Scientist: The target is an enoyl-CoA hydratase/isomerase family protein from a Pseudomonadales bacterium, and the binder is an antibody Fv, numbered sequentially along each chain.

Target: MPSRRRTGCRVSRPSGGPPTRPPVVAALERYAINGGAALALAADLLVAGETAFLQVGEVKQGMAAPYNMAWLRLRHSESTAAQLTLTGRRFPGSELTSLGIAYEAVSDDHVVTAARELVEELAAYPDGALARLKTLLRAYHDIPAADWFDRATRHPGPRVKPRAVV

Starting design: VH: EVQLVQSGPELKKPGASVKVSCKASGYKFTHYDVNWVRQAPGQGLEWMGWIFPRTGETTYADDFKGRFVFSLDTSVSTAYLQISSLKAEDTAVYYCERLTVDSNWGQGTLVTVSS VL: DIQVTQSPSSLSASVGDRVTITCITSTDIDDRLNWYQQKPGKVPKLLISGASTLQPGVPSRFSGSGSGTDFTLTISSLQPEDVATYYCLQYFSSPKTFGQGTKVEIK

Structure prediction before any mutation:
């Protein structure tokens, strides 16, 4: 299923047989910025174009990024989350692999092909195996995911405006 | 750490063929295009096309469809540019490059075609 | 295919002058444009990636701006070592397209 063109990020799921929760594979072809970054950060496996980028730039507008922060802290270290959210800079596909956010980076023209190949590889595994693994990945969280996102969205911290020059 | 090392200069007669090599190191060769760029003496840069090592897929700019062929030997992380039926106007420096936000270029290979 | 028109083709300026080079693309390429410097006999060197991101080790007198179709490389105070030919490259889609180049000289 293609995502909206404005984000430049697509999401695909492998076929898995009976009703299951298969891994979500996202293809970051060009960019995912601010609110649009959540789709890329929510993916179980992210394939990114080498020059494609992720940017959580709300800090530059004095805003919090509660949904992006929730995804980052759910899956990554506080240090990784700080690098994206506090700096507000662009992180290209090659840096996203180093941070553990992207599963792999490839040349931009091949992101969809690489993501499709990954989906096909996952779909070839025995029925139910990936869904069981995804359940285990979630089993070690201290609080339910819904509570995690509620917590992040209810307490995003104060909004700050730039100081005026005197 | 990323390196693209090209084969040495070539002197050829019209009608001959040449094969330029580009050996890559310091990155996952199969993940990224190898681009080829031509620069004739005193002229600008011309993008020729790319080859994707994972699949062997190629794209050529219109002016380079025909006599110019990209190929690979993935066992040694090497890309090749072969030019057949050489003409004098093929005299140029040929670069391989990995287009990135950091840009990595081979040192260039001068191909001279003269009678 | 995306056309790239680079101007001027050459320019001559004095040390300390502000120099502006432009690239105009036939379609919207977001910010997928690089600027390269090539000194005689040397390989091209990346100065600016993604329209505006200055590369490490590049002097701060170089800057890039623009998005969409209109892009500018600026040298705020031309120095003798900036004598070179400058190229833009669109990498939004294949075929990738270089501008024709701008030769910069000192008067």
């Amino acid at each position: 299923m293609p995502s909206r063109r404005r984000t430049g990020c697509r999401v695909s799921r492998p076929s898995g047989g009976p009703p299951t929760r298969p891994p979500v594979v996202a293809a970051l072809e060009r960019y995912a910025i601010n609110g649009g970054a959540a789709l890329a950060l929510a993916a179980d496996l992210l394939v990114a174009g080498e020059t494609a980028f992720l940017q959580v730039g709300e800090v530059k507008q004095g805003m919090a990024a509660p949904y992006n922060m929730a995804w980052l802290r759910l899956r990554h270290s506080e240090s990784t989350a700080a690098q994206l959210t506090l700096t507000g800079r662009r992180f290209p596909g090659s840096e996203l692999t180093s941070l553990g956010i992207a599963y792999e980076a490839v040349s931009d023209d091949h992101v969809v092909t690489a993501a499709r190949e990954l989906v096909e590889e996952l779909a070839a595994y025995p029925d139910g195996a990936l869904a069981r693994l995804k359940t285990l990945l979630r089993a070690y969280h201290d609080i339910p995911a819904a509570d995690w996102f509620d917590r992040a969205t209810r307490h995003p911290g104060p909004r700050v405006k730039p100081r005026a020059v005197v | 750490e990323v390196q693209l090392v090209q084969s040495g200069p070539e002197l050829k007669k019209p009608g001959a063929s040449v094969k330029v090599s580009c050996k890559a190191s310091g990155y996952k060769f199969t993940h990224y295009d190898v681009n080829w760029v031509r620069q004739a003496p005193g002229q600008g840069l011309e993008w020729m096309g790319w080859i994707f090592p994972r699949t062997g897929e190629t794209t050529y700019a219109d002016d380079f469809k025909g006599r110019f062929v990209f190929s690979l030997d993935t066992s040694v992380s090497t890309a090749y540019l072969q030019i057949s039926s050489l003409k004098a106007e093929d005299t140029a420096v040929y670069y391989c490059e990995r287009l990135t936000v950091d840009s990595n270029w081979g040192q260039g290979t001068l191909v001279t075609v003269s009678s | 295919d995306i056309q790239v028109t680079q101007s001027p083709s050459s320019l001559s300026a004095s040390v300390g002058d502000r120099v502006t080079i432009t690239c105009i693309t036939s379609t919207d390429i977001d910010d997928r444009l690089n600027w390269y410097q090539q000194k005689p006999g040397k390989v091209p060197k990346l100065l600016i990636s993604g329209a505006s991101t200055l590369q490490p080790g590049v002097p701060s007198r170089f800057s890039g701006s623009g998005s969409g179709t209109d892009f500018t490389l600026t040298i705020s105070s031309l120095q003798p070592e900036d004598v070179a030919t400058y190229y833009c490259l669109q990498y939004f889609s294949s075929p990738k397209t270089f501008g024709q180049g701008t030769k910069v000289e000192i008067k």

Where does the antibody sit?

Colleague: It covers the target's strand and loop from Glu104 to His110, along with loop residues Arg30, Glu50, Thr51, Arg90 and Pro92. All structures and binding effects here are computed, not measured.

Scientist: What happens with heavy-chain W50L and F52D plus light-chain S94H?

Colleague: Heavy-chain Trp50 and Phe52 lie against target His110, while Trp50 and light-chain Ser94 hydrogen-bond to target Asp109. The round is predicted to impair binding severely. No reliable pose emerges, but losing two rings and adding an acid near Asp109 may both be costly.

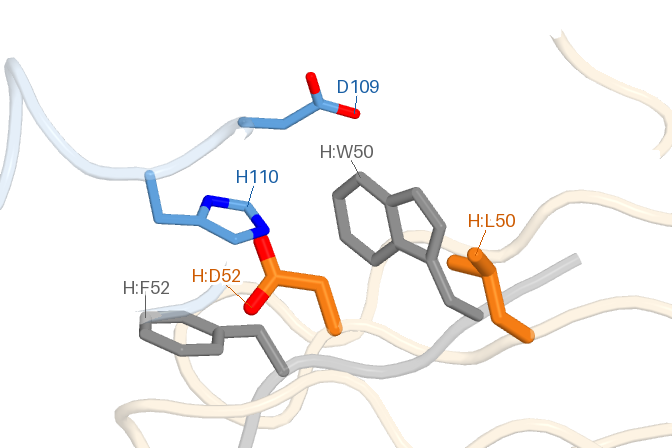
Heavy-chain F52D and W50L near target Asp109 and His110, with old side chains gray, new ones orange and target residues blue. In every panel, a dashed line is a polar contact in that particular model; the text goes by what most predictions agree on, which may be fewer bonds.

Scientist: And heavy-chain D33V and R54Y with light-chain R32K and Y91M?

Colleague: Heavy-chain Asp33 hydrogen-bonds to target Ser107 and His110, and Arg54 pairs with target Glu104 and Glu117. Both light-chain residues touch target Thr51, with Arg32 also reaching target Arg30 and Asp108. The calculation strongly disfavors this set. The antibody's placement is uncertain, so blaming lost salt bridges is only a guess.

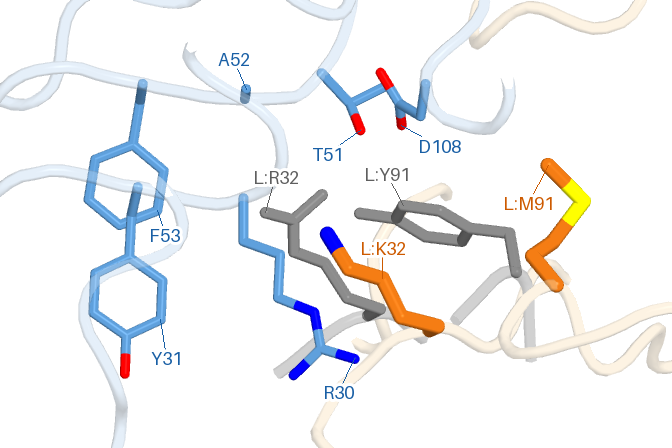
Light-chain R32K and Y91M near target Arg30, Thr51 and Asp108.

Scientist: What about heavy-chain F52Y with light-chain Y91M and S94G?

Colleague: The original residues contact target His110, Thr51 and Asp109, respectively. Replacing them is predicted to be highly deleterious. Without a dependable structure, the contacts cannot explain why.

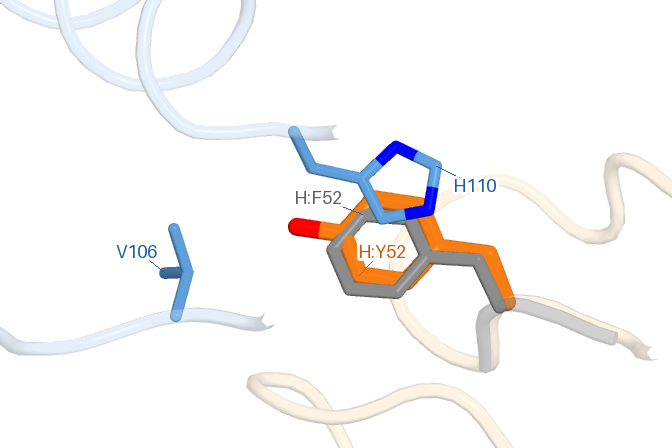
Heavy-chain F52Y beside target Val106 and His110.

Scientist: How do heavy-chain Y32D and D33S fare?

Colleague: Tyr32 rests against target Glu50, Ala105 and Val106, and Asp33 bonds to target Ser107 and His110. The pair is heavily disfavored by the calculation. The pose is unresolved, though the new aspartate could plausibly repel Glu50.

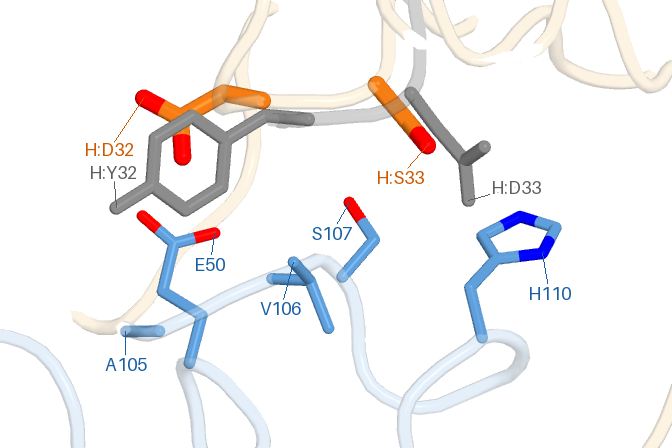
Heavy-chain Y32D and D33S overlaid on the earlier pose, near target Glu50, Val106, Ser107 and His110.

Scientist: Suppose heavy-chain Y32F comes with light-chain Y91N.

Colleague: The first tyrosine covers that same target patch around Val106, and the second leans on target Thr51. Predicted binding is impaired, so the starting sequence remains the working design. Heavy-chain Phe32 preserves the packing, whereas light-chain Asn91 makes no lasting contact and heavy-chain Trp50 stops packing against target Asp109. That suggests the shortened light-chain residue is the liability, though it is not tested alone.

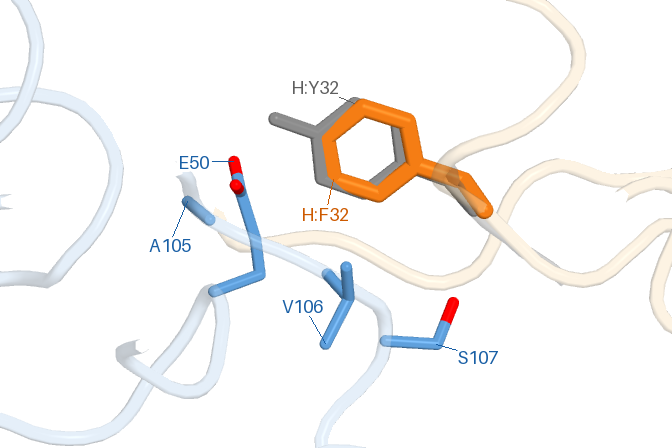
Heavy-chain Y32F with target Glu50, Ala105, Val106 and Ser107.

Scientist: What of heavy-chain D33V and R98V with light-chain Y91H?

Colleague: Heavy-chain Asp33 bonds to target Ser107 and His110, Arg98 forms a salt bridge with target Glu50, and light-chain Tyr91 meets target Thr51. The predicted effect is strongly deleterious, with no trustworthy pose. Valines may be poor partners for such a polar surface.

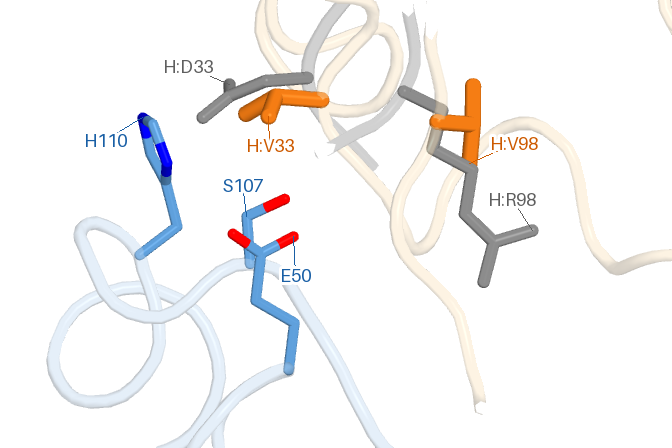
Heavy-chain D33V and R98V near target Glu50, Ser107 and His110.

Scientist: And heavy-chain F52Q with light-chain S94K?

Colleague: Phe52 lies against target His110, and Ser94 hydrogen-bonds to target Asp109. The calculation disfavors the pair by a wide margin and yields no clear placement. Lysine looks complementary to aspartate, but its length, or the missing ring at heavy-chain 52, might outweigh that attraction.

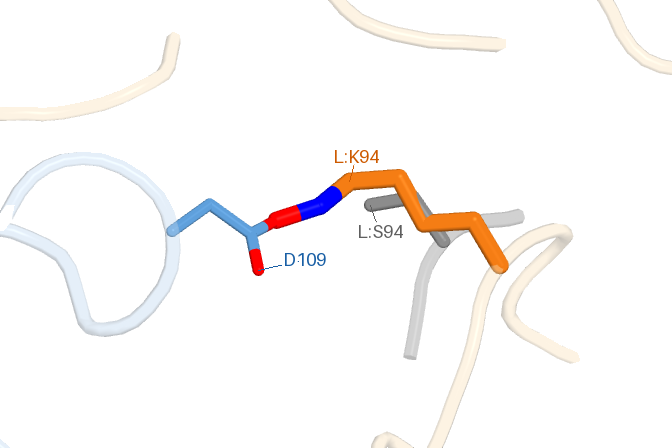
Light-chain S94K beside target Asp109.

Scientist: What do heavy-chain H31N and Y32S do?

Colleague: His31 hydrogen-bonds to target Glu104, touches Val106 and pairs backbones with Ser107, while Tyr32 covers target Glu50, Ala105 and Val106. These mutations are predicted to improve binding, and both enter the working design. Asn31 keeps the Val106 and Ser107 contacts and bonds to the Ala105 backbone, while Ser32 bonds to Glu50. The new hydrogen bonds may more than repay the lost ring packing.

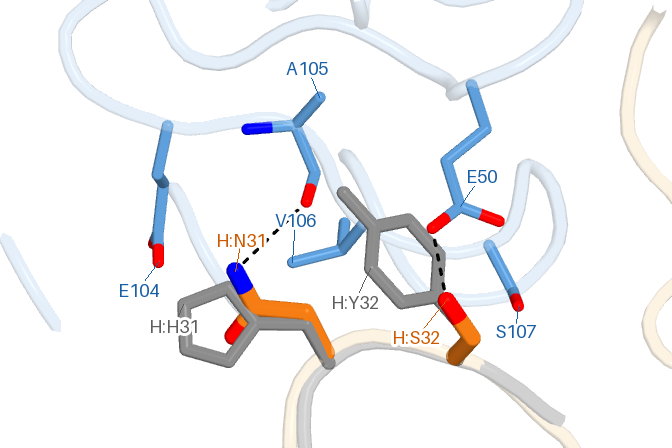
Heavy-chain H31N and Y32S with target Glu50 and Glu104 through Ser107.

Scientist: How about heavy-chain F52I and R98T with light-chain D28L and G50D?

Colleague: Heavy-chain Phe52 and Arg98 engage target His110 and Glu50, respectively. Light-chain Asp28 has no stable partner, and Gly50 only grazes target Arg90. A large impairment of binding is predicted. No pose is convincing, although removing both a ring and a salt bridge is a possible cause.

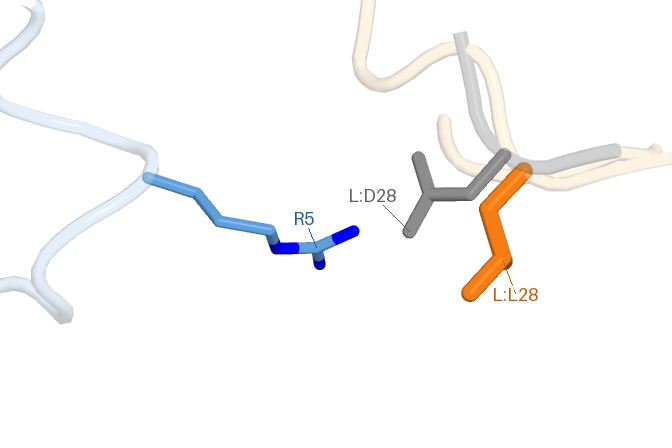
Light-chain D28L overlaid on the earlier pose, with target Arg5.

Scientist: What follows from heavy-chain W50V with light-chain D28N and K96R?

Colleague: Heavy-chain Trp50 bonds to target Asp109 and rests on His110. Light-chain Asp28 has no steady contact, and Lys96 now just brushes Asp109. This round is strongly disfavored by the calculation. Light-chain Arg96 gains a salt bridge to Asp109, but heavy-chain Val50 loses steady contact. Hydrogen bonds from heavy-chain Asp33 to His110 and light-chain Ser94 to Asp109 also disappear. The added charge pair apparently cannot offset those losses.

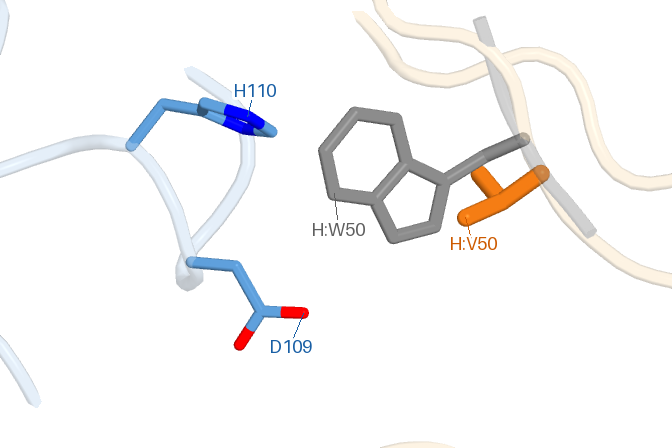
Heavy-chain W50V near target Asp109 and His110.

Scientist: And heavy-chain S32F, D33N and V101L?

Colleague: Ser32 bonds to target Glu50, and Val101 touches target Thr51 and Pro92. Asp33 bonds to target Ser107 and His110, close to the similarly charged Asp109. The combination is predicted to be beneficial and becomes the working design. Phe32 covers target Glu50, Ala105 and Val106, Leu101 keeps the valine's partners, and heavy-chain Trp50 packs against Asp109 again. Asn33 adds a hydrogen bond to Asp109, plausibly turning repulsion into attraction, though the gain belongs to all three mutations together.

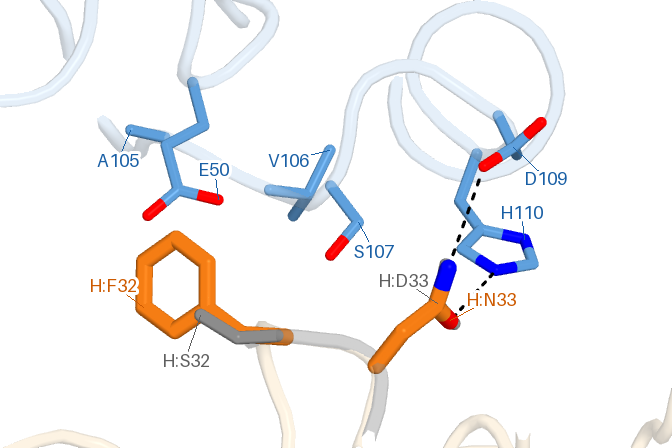
Heavy-chain D33N and S32F with target Glu50, Val106, Asp109 and His110.

Scientist: What does heavy-chain N33D do alongside light-chain F92Y?

Colleague: Asn33 bonds to target Ser107, Asp109 and His110, and Phe92 lies against target Arg30. The calculation disfavors this pair. Light-chain Tyr92 adds a backbone hydrogen bond to Arg30, but heavy-chain Asp33 loses the bond to Asp109, probably because a carboxylate lacks the amide's donor hydrogens.

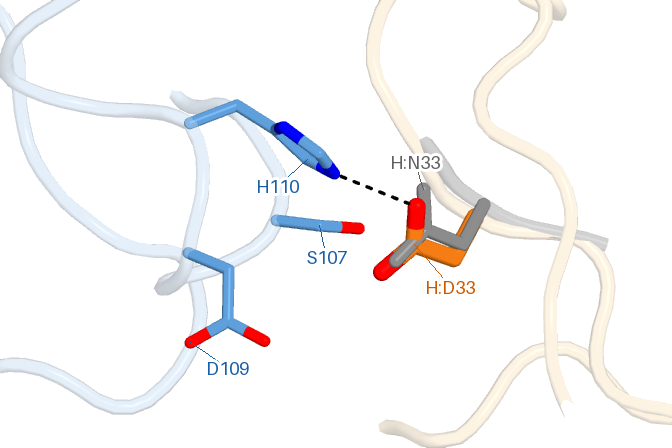
Heavy-chain N33D with target Ser107, Asp109 and His110.

Scientist: Consider heavy-chain F32P and T100V with light-chain R32Y.

Colleague: Heavy-chain Phe32 covers target Glu50, Ala105 and Val106, and Thr100 also meets Glu50. Light-chain Arg32 hydrogen-bonds to target Thr51 and the Arg30 backbone. The mutations are predicted to be severely deleterious, leaving the pose undetermined. Proline might distort its loop, and tyrosine may not reproduce arginine's bonds.

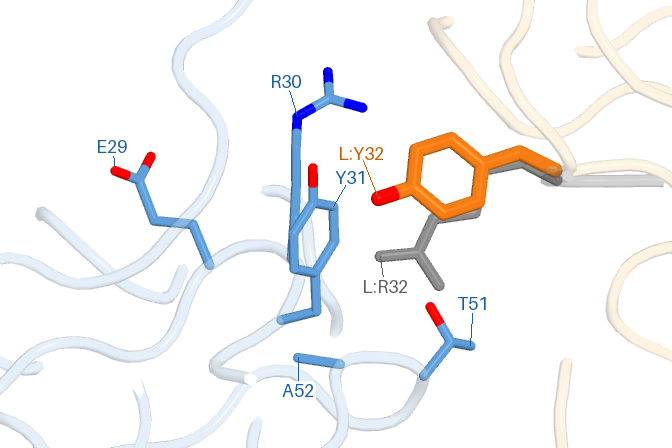
Light-chain R32Y overlaid on the earlier pose, near target Arg30, Tyr31 and Thr51.

Scientist: What about heavy-chain F52Y, T55S and L99G with light-chain F92H?

Colleague: Heavy-chain Phe52 touches target His110, Thr55 has no regular partner, and Leu99 skims target Glu50. Light-chain Phe92 rests on target Arg30. The set is favored by the calculation, and all four join the working design. Tyr52 keeps the His110 contact, while the other new residues touch little or nothing. Heavy-chain Thr100 gains a backbone hydrogen bond to Glu50, and light-chain Arg32 trades its bonds to the target backbone for a salt bridge with target Asp108. The benefit may therefore be indirect, perhaps through loops settling differently.

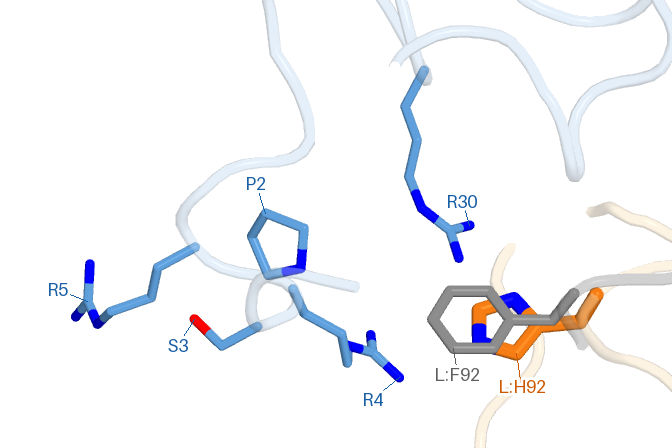
Light-chain F92H with target Arg30 and Pro2 through Arg5.

Scientist: How do heavy-chain F32Y and R54H fare with light-chain Y91S?

Colleague: Heavy-chain Phe32 covers the target patch around Val106, Arg54 pairs with target Glu104, and light-chain Tyr91 touches target Thr51. The round is predicted to impair binding greatly. In the heavy chain, Tyr32 bonds to the target Ala105 backbone, His54 to target Glu117, and Lys28 pairs with Glu104. However, light-chain Ser91 makes no steady contact, and light-chain Asp31 and Ser94 lose their bonds to target Arg90 and Asp109. The light-chain losses seem to dominate.

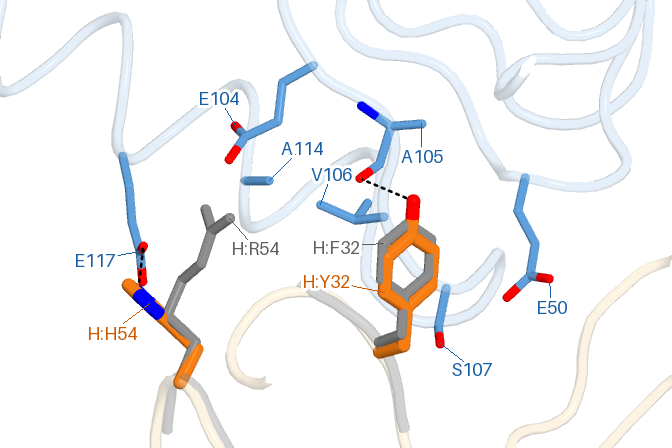
Heavy-chain F32Y and R54H near target Glu50, Glu104, Ala105 and Glu117.

Scientist: And heavy-chain N33D with L101V?

Colleague: Asn33 bonds to target Ser107, Asp109 and His110, and Leu101 sits against target Thr51 and Pro92. Reverting them is predicted to be deleterious. Val101 touches target Glu50 in place of Pro92, and both heavy-chain Asp33 and light-chain Ser94 lack their former bonds to Asp109. This again points to the amide's value, without isolating it.

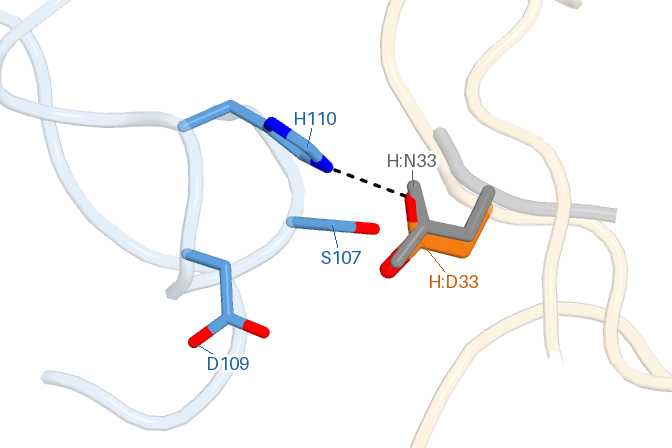
Heavy-chain N33D beside target Ser107, Asp109 and His110.

Scientist: Which design comes out best overall?

Colleague: The one carrying heavy-chain H31N, Y32F, D33N, F52Y, T55S, L99G and V101L with light-chain F92H. It is predicted to improve binding greatly over the start, and its interface is modelled with confidence.

Final design: VH: EVQLVQSGPELKKPGASVKVSCKASGYKFTNFNVNWVRQAPGQGLEWMGWIYPRSGETTYADDFKGRFVFSLDTSVSTAYLQISSLKAEDTAVYYCERGTLDSNWGQGTLVTVSS VL: DIQVTQSPSSLSASVGDRVTITCITSTDIDDRLNWYQQKPGKVPKLLISGASTLQPGVPSRFSGSGSGTDFTLTISSLQPEDVATYYCLQYHSSPKTFGQGTKVEIK

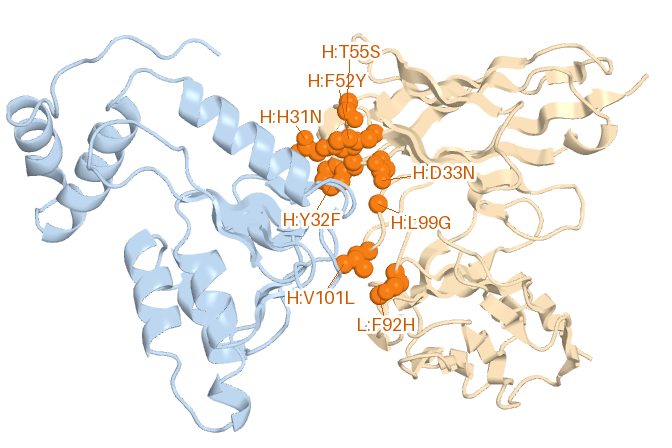
The whole final complex, with the target pale blue, the binder pale orange and side chains that differ from the start as orange spheres.

Scientist: So what does this target want from a binder?

Colleague: The predictions favor neutral hydrogen-bonding side chains along target Glu104 to His110, supplied by heavy-chain Asn31 and Asn33. Between them, phenylalanine packs well at position 32, although serine also appears in a favored design. They favor aromatic rings at heavy-chain 50 and 52 against target His110, and heavy-chain Leu101 and light-chain Tyr91 around target Thr51. Light-chain Ser94 offers a small donor to target Asp109. Salt bridges complete the interface, linking heavy-chain Arg54 to target Glu104, and light-chain Asp31 and Arg32 to target Arg90 and Asp108.

The predictions argue against acids at heavy-chain 32, 33 or 52, near the target's own carboxylates, and against removing the rings at heavy-chain 50 and 52 or replacing light-chain Tyr91 or the interface arginines. Since every round combines mutations, each positional preference remains an inference.